A tryptophan sits on one helix of our target, a four-helix bundle protein from Sandaracinus amylolyticus. With a phenylalanine and a tyrosine from a second helix, it forms an aromatic patch bordered by charged side chains.

The target: MSGNEGVLDVEVVAERAVARLGENAERLRTRSRWLADQVERAAGSLLLNLGEQRHNARGNRRLRLETAAGSASELRSALRFARLYRHLDAAVCEEIDRDLDRVLAMIWRMRRRCGA

The starting binder, a 66-residue minibinder: MSKEEKKSFEKMVEKQLKWFKEEVKNGKANKEEVETAIFELKEHVKNGLAKQSDVDVLKRLLKKVQ

Every structure and binding effect here comes from computer prediction, not experiment. Swaps are always in the binder, and each candidate is built on and compared with the baseline, the best design so far.

Would Phe9→Tyr with Met12→Glu change the binder's hold on the target? Phe9 rests against target Arg80 and Phe81, while Met12 nestles among target Trp34, Gln38, Ala78 and Phe81.

Result: Yes, predicted binding is weaker, and no reliable binding arrangement emerges. Burying a charge in Met12's largely greasy pocket is a plausible cause, though both swaps are suspects.

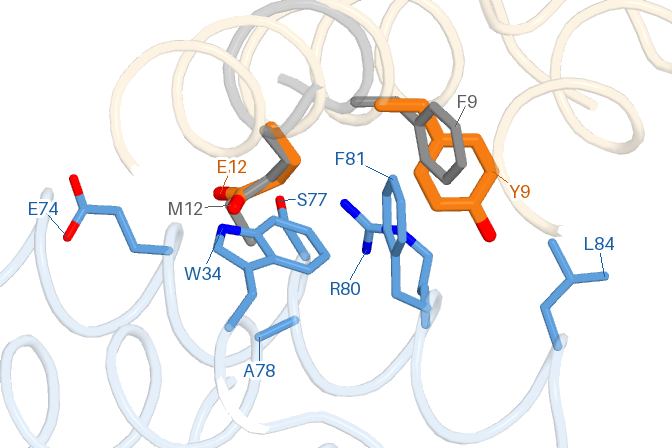
Met12→Glu and Phe9→Tyr near target Trp34, Arg80 and Phe81, with old side chains gray, new ones orange and target residues blue. Dashes in these pictures mark polar contacts in a single prediction; some don't hold up in repeat predictions, and the text doesn't count them.

Should Val13→Leu and Glu40→Tyr go forward? Val13 only grazes target Phe81. Glu40 lies against target Tyr85, with a backbone hydrogen bond to it and another hydrogen bond to target His87.

Result: No, the pair is predicted to undermine binding. The binder cannot be placed with confidence, perhaps because one or both larger side chains crowd the interface.

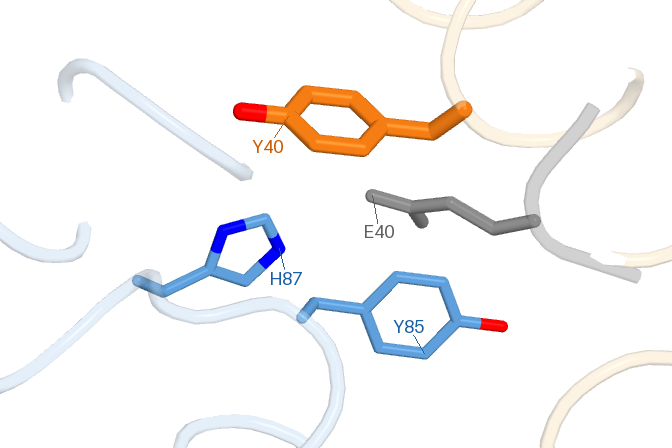
Glu40→Tyr beside target Tyr85 and His87.

What would you anticipate from Lys15→Tyr with Gln16→Ile? Lys15 forms a salt bridge with target Glu74 but sits near the like-charged target Arg41. Gln16 leans on target Trp34.

Result: A predicted improvement, and both swaps enter the baseline. Tyr15 meets target Trp34 and Gln38, hydrogen-bonding to the latter's backbone, while Ile16 stays on Trp34. Less repulsion and more nonpolar cover for the tryptophan probably outweigh the lost salt bridge.

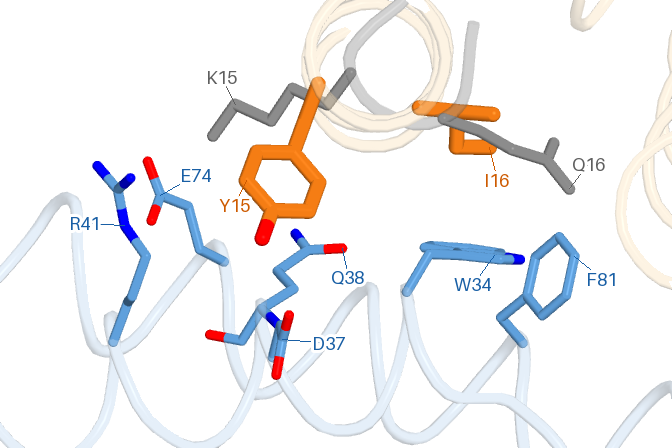
Lys15→Tyr and Gln16→Ile near target Trp34, Gln38, Arg41 and Glu74.

Is the candidate with Phe20→Tyr and Glu43→His predicted to be the better binder? Phe20 sits against target Trp34, and Glu43 just brushes target Tyr85.

Result: No, it is predicted worse. Tyr20 still meets Trp34 and His43 now lies on Tyr85, but binder Phe9 loses target Arg80. The contacts offer no clear culprit.

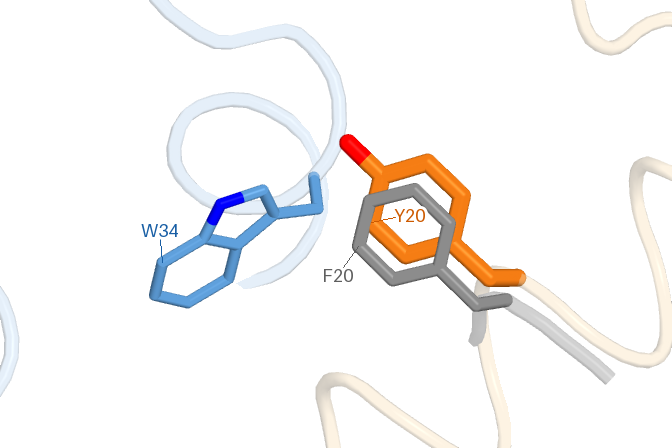
Phe20→Tyr beside target Trp34.

Would Phe9→Tyr on its own alter binding? In this baseline, Phe9 rests on target Arg80.

Result: No, predicted binding is essentially unchanged, so the baseline stands. Tyr9 merely skims target Ser77. This tolerance points toward Met12→Glu as the trouble in the first candidate, although the baseline has since changed.

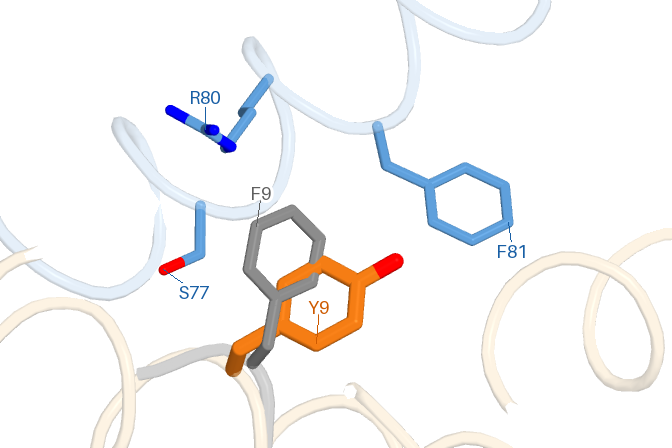
Phe9→Tyr near target Ser77, Arg80 and Phe81.

Are Phe9→Glu and Glu40→Asn worth adopting? Phe9 contacts target Arg80, while Glu40 spans target Phe81, Tyr85 and His87.

Result: They are optional, with predicted binding unaffected, and the baseline stays. Glu9 makes a salt bridge with Arg80 and a hydrogen bond to target Ser77. The shorter Asn40 keeps Tyr85 but loses Phe81 and His87, so gains and losses may cancel.

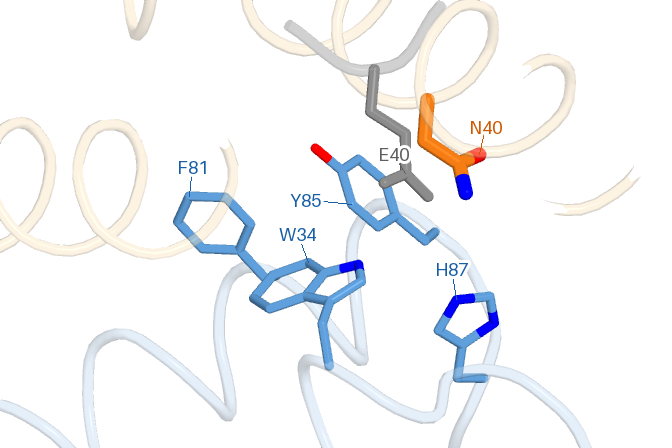
Glu40→Asn near target Phe81, Tyr85 and His87.

If you tried Glu40→Gln, what would you expect? Glu40 lies across target Phe81 and Tyr85, hydrogen-bonding to Tyr85 through the backbone and also to target His87.

Result: Better predicted binding, so Gln40 joins the baseline. It keeps the Phe81 and Tyr85 contacts and gives up His87. A neutral amide with glutamate's reach is probably easier to tuck against aromatic rings, since it sheds water more readily than a charged group.

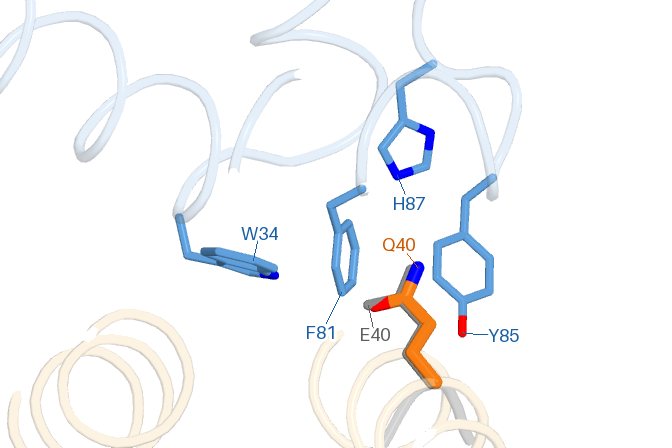
Glu40→Gln near target Phe81, Tyr85 and His87.

Does Glu4→Asp make a better binder? Glu4 has only a glancing contact with target Ser73.

Result: No, the prediction is comparable and the baseline is unchanged. Asp4 has no lasting contact with the target, suggesting that this fringe position contributes little.

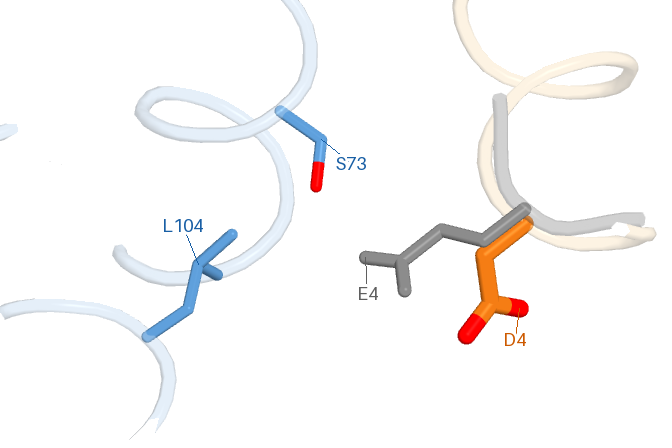
Glu4→Asp near target Ser73 and Leu104.

Would the binder hold on differently with Met12→Val? Met12 currently fits among target Trp34, Gln38, Ser77 and Phe81.

Result: Yes, it is predicted to bind far more weakly. Val12 keeps the other contacts but no longer reaches Phe81. Being nonpolar is apparently not enough: the short, branched valine probably underfills a pocket that methionine's long chain spans.

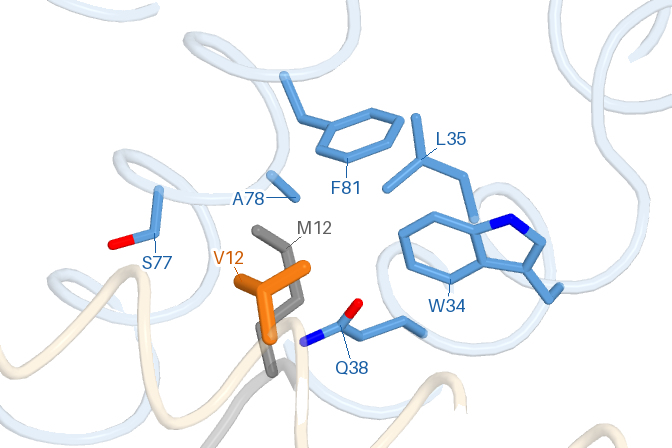
Met12→Val among target Trp34, Gln38, Ser77 and Phe81.

Should Tyr15→Phe be carried forward? Tyr15 lies against target Trp34, Gln38 and Arg41.

Result: It is optional, as computed binding hardly moves, and Tyr15 stays. Phe15 keeps Trp34 and Gln38 and trades Arg41 for target Asp37. The ring seems to matter more than the hydroxyl.

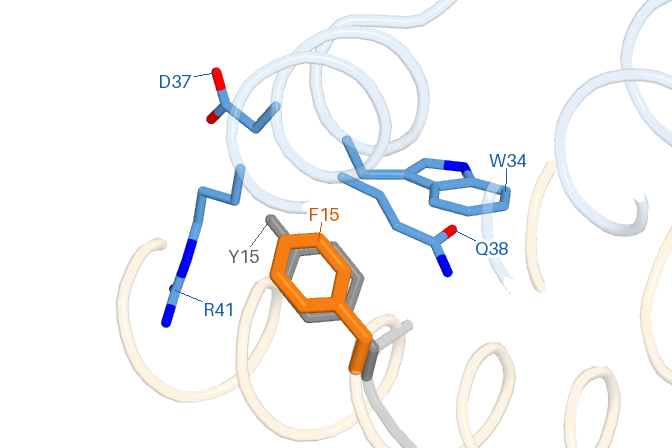
Tyr15→Phe near target Trp34, Asp37, Gln38 and Arg41.

What outcome would you anticipate for His44→Gln? His44 both presses against target Tyr85 and hydrogen-bonds to it.

Result: A predicted gain, which puts Gln44 in the baseline. It keeps the hydrogen bond without the packing. Binder Glu43 now also bonds to Tyr85, and binder Phe9 gains contacts with target Ser77 and Arg80, although binder Glu5 loses a salt bridge to Arg80. The flexible amide may let its neighbors settle better.

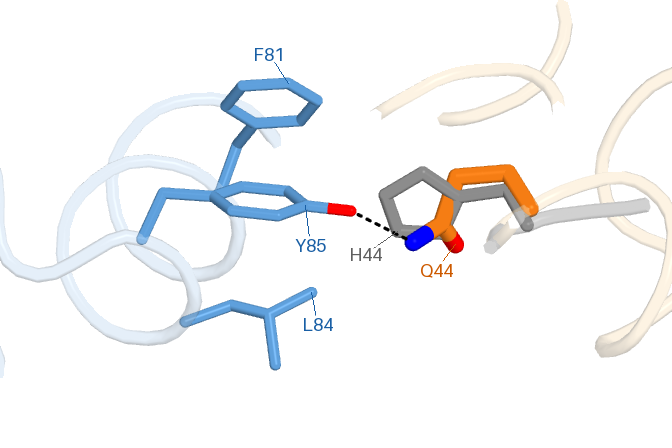
His44→Gln near target Phe81, Leu84 and Tyr85.

Is the candidate carrying Lys28→Trp and Glu33→Gln the stronger binder? Lys28, in a loop, lightly touches target Arg33, and binder Glu33 forms a salt bridge with that arginine.

Result: No, it is predicted much worse, with no dependable placement on the target. Neutral glutamine cannot make the salt bridge, but the bulky tryptophan could also be disruptive.

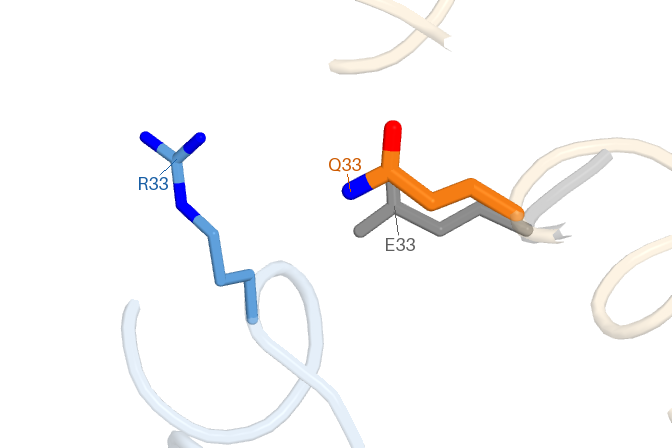
Binder Glu33→Gln beside target Arg33.

Would Glu23→Lys with Phe39→Asn affect binding? Glu23 makes the other salt bridge to target Arg33, while Phe39 has no consistent target contact.

Result: Yes, predicted binding is far weaker, and the modelled complex becomes uncertain. Lysine probably turns attraction into repulsion, though losing Phe39 might also unsettle the binder's own fold.

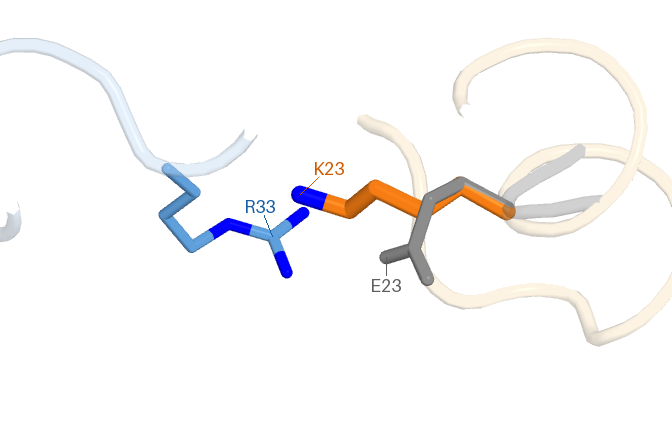
Glu23→Lys beside target Arg33, with the variant laid onto the earlier design's pose.

Does Glu33→Ile deserve a place in the design? This time the only residue replaced is a salt-bridge partner of target Arg33.

Result: No, it is predicted to damage binding severely, leaving no trustworthy docked structure. This lone swap shows that binder position 33 matters, most likely because its negative charge anchors the arginine.

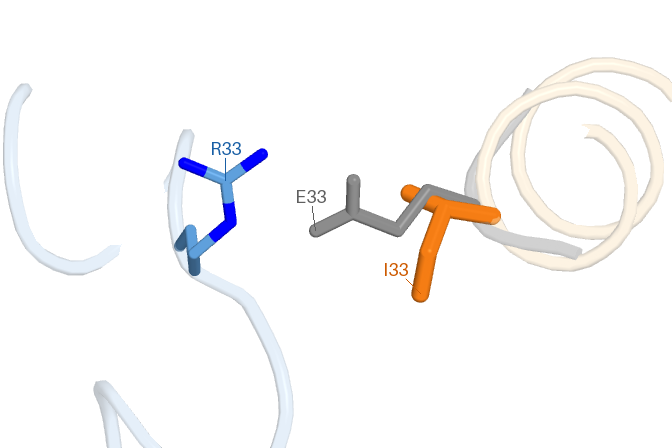
Binder Glu33→Ile beside target Arg33, with the variant laid onto the earlier design's pose.

What would you expect from Gln44→Leu? Gln44 hydrogen-bonds to target Tyr85.

Result: A predicted decline. Leu44 cannot make that bond and only brushes target Phe81, while binder Met1 and Phe9 lose contacts too. Despite its aromatic surroundings, this position seems to need a polar partner for the tyrosine.

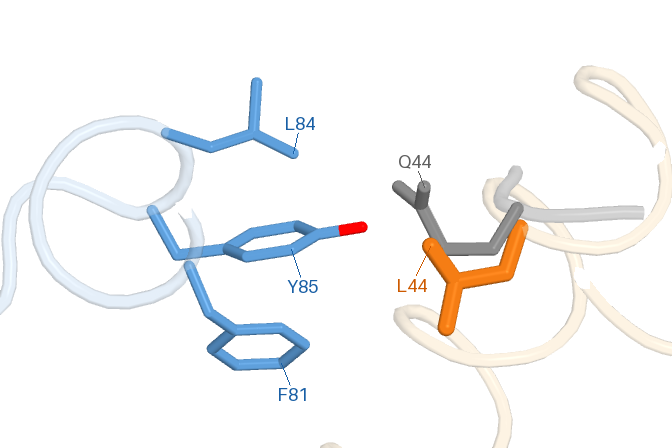
Gln44→Leu near target Phe81, Leu84 and Tyr85.

Is Glu5→Met predicted to improve the binder? Glu5 makes only faint contact with target Arg76 and Ser77.

Result: No, it is predicted comparable, and the baseline holds. Met5 settles on Arg76, but binder Phe9 loses its contacts with target Ser77 and Arg80, which may offset any gain.

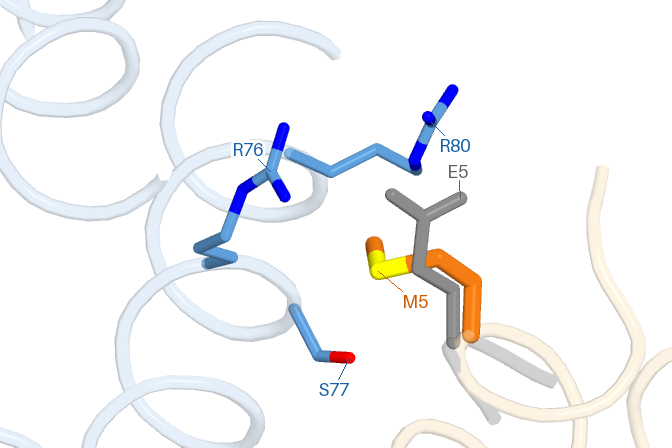
Glu5→Met near target Arg76, Ser77 and Arg80.

Would Gln40→Asp with Glu43→Met leave binding any different? Gln40 covers target Phe81 and Tyr85, with a backbone hydrogen bond to the latter. Glu43 rests on Tyr85 and hydrogen-bonds to it.

Result: Yes, predicted binding is much weaker, and no convincing complex forms. Aspartate puts a short, charged side chain by the rings, while methionine lacks glutamate's hydrogen-bonding oxygens. Either or both could be responsible.

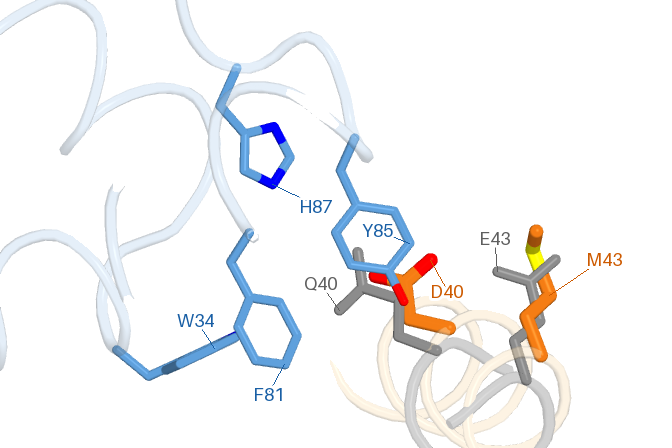
Gln40→Asp and Glu43→Met near target Phe81, Tyr85 and His87.

Should Glu14→Lys and Ile16→Met be taken up? Glu14 makes no regular contact with the target, and Ile16 lies on target Trp34.

Result: Yes, they are predicted to boost binding and both enter the baseline. Lys14 remains clear of the target and Met16 remains on Trp34, so the contacts do not explain the gain. Methionine may mold better to the ring, or the charge reversal may help indirectly.

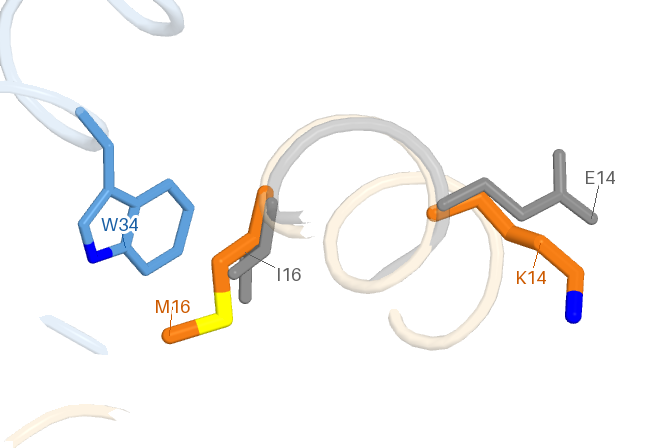
Ile16→Met and Glu14→Lys, with target Trp34.

That candidate is the best overall, predicted to bind far better than the start through a confidently modelled interface. It carries Glu14→Lys, Lys15→Tyr, Gln16→Met, Glu40→Gln and His44→Gln.

The final binder: MSKEEKKSFEKMVKYMLKWFKEEVKNGKANKEEVETAIFQLKEQVKNGLAKQSDVDVLKRLLKKVQ

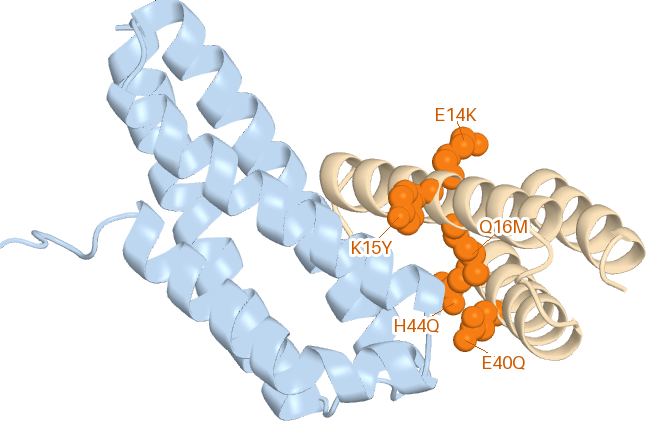
The whole final complex, with the target pale blue, the binder pale orange and side chains that differ from the start as orange spheres.

So what does this target want? Around its Trp34, the predictions favor a nonpolar cover, supplied by binder Met12, Met16, Trp19 and Phe20, with a tyrosine or phenylalanine alongside at position 15. Position 12 does best with a long hydrophobic side chain that also reaches target Phe81.

At target Arg33, they favor acidic partners at binder positions 33 and 23, with the firmer evidence for Glu33. At target Tyr85, they favor neutral glutamines at binder positions 40 and 44, with Glu43 adding a hydrogen bond. Binder positions 4, 5 and 9 appear more forgiving.

The changes to avoid, by these predictions, are shortening or charging position 12, removing the acids around target Arg33, and replacing target Tyr85's hydrogen-bond partners with purely greasy side chains.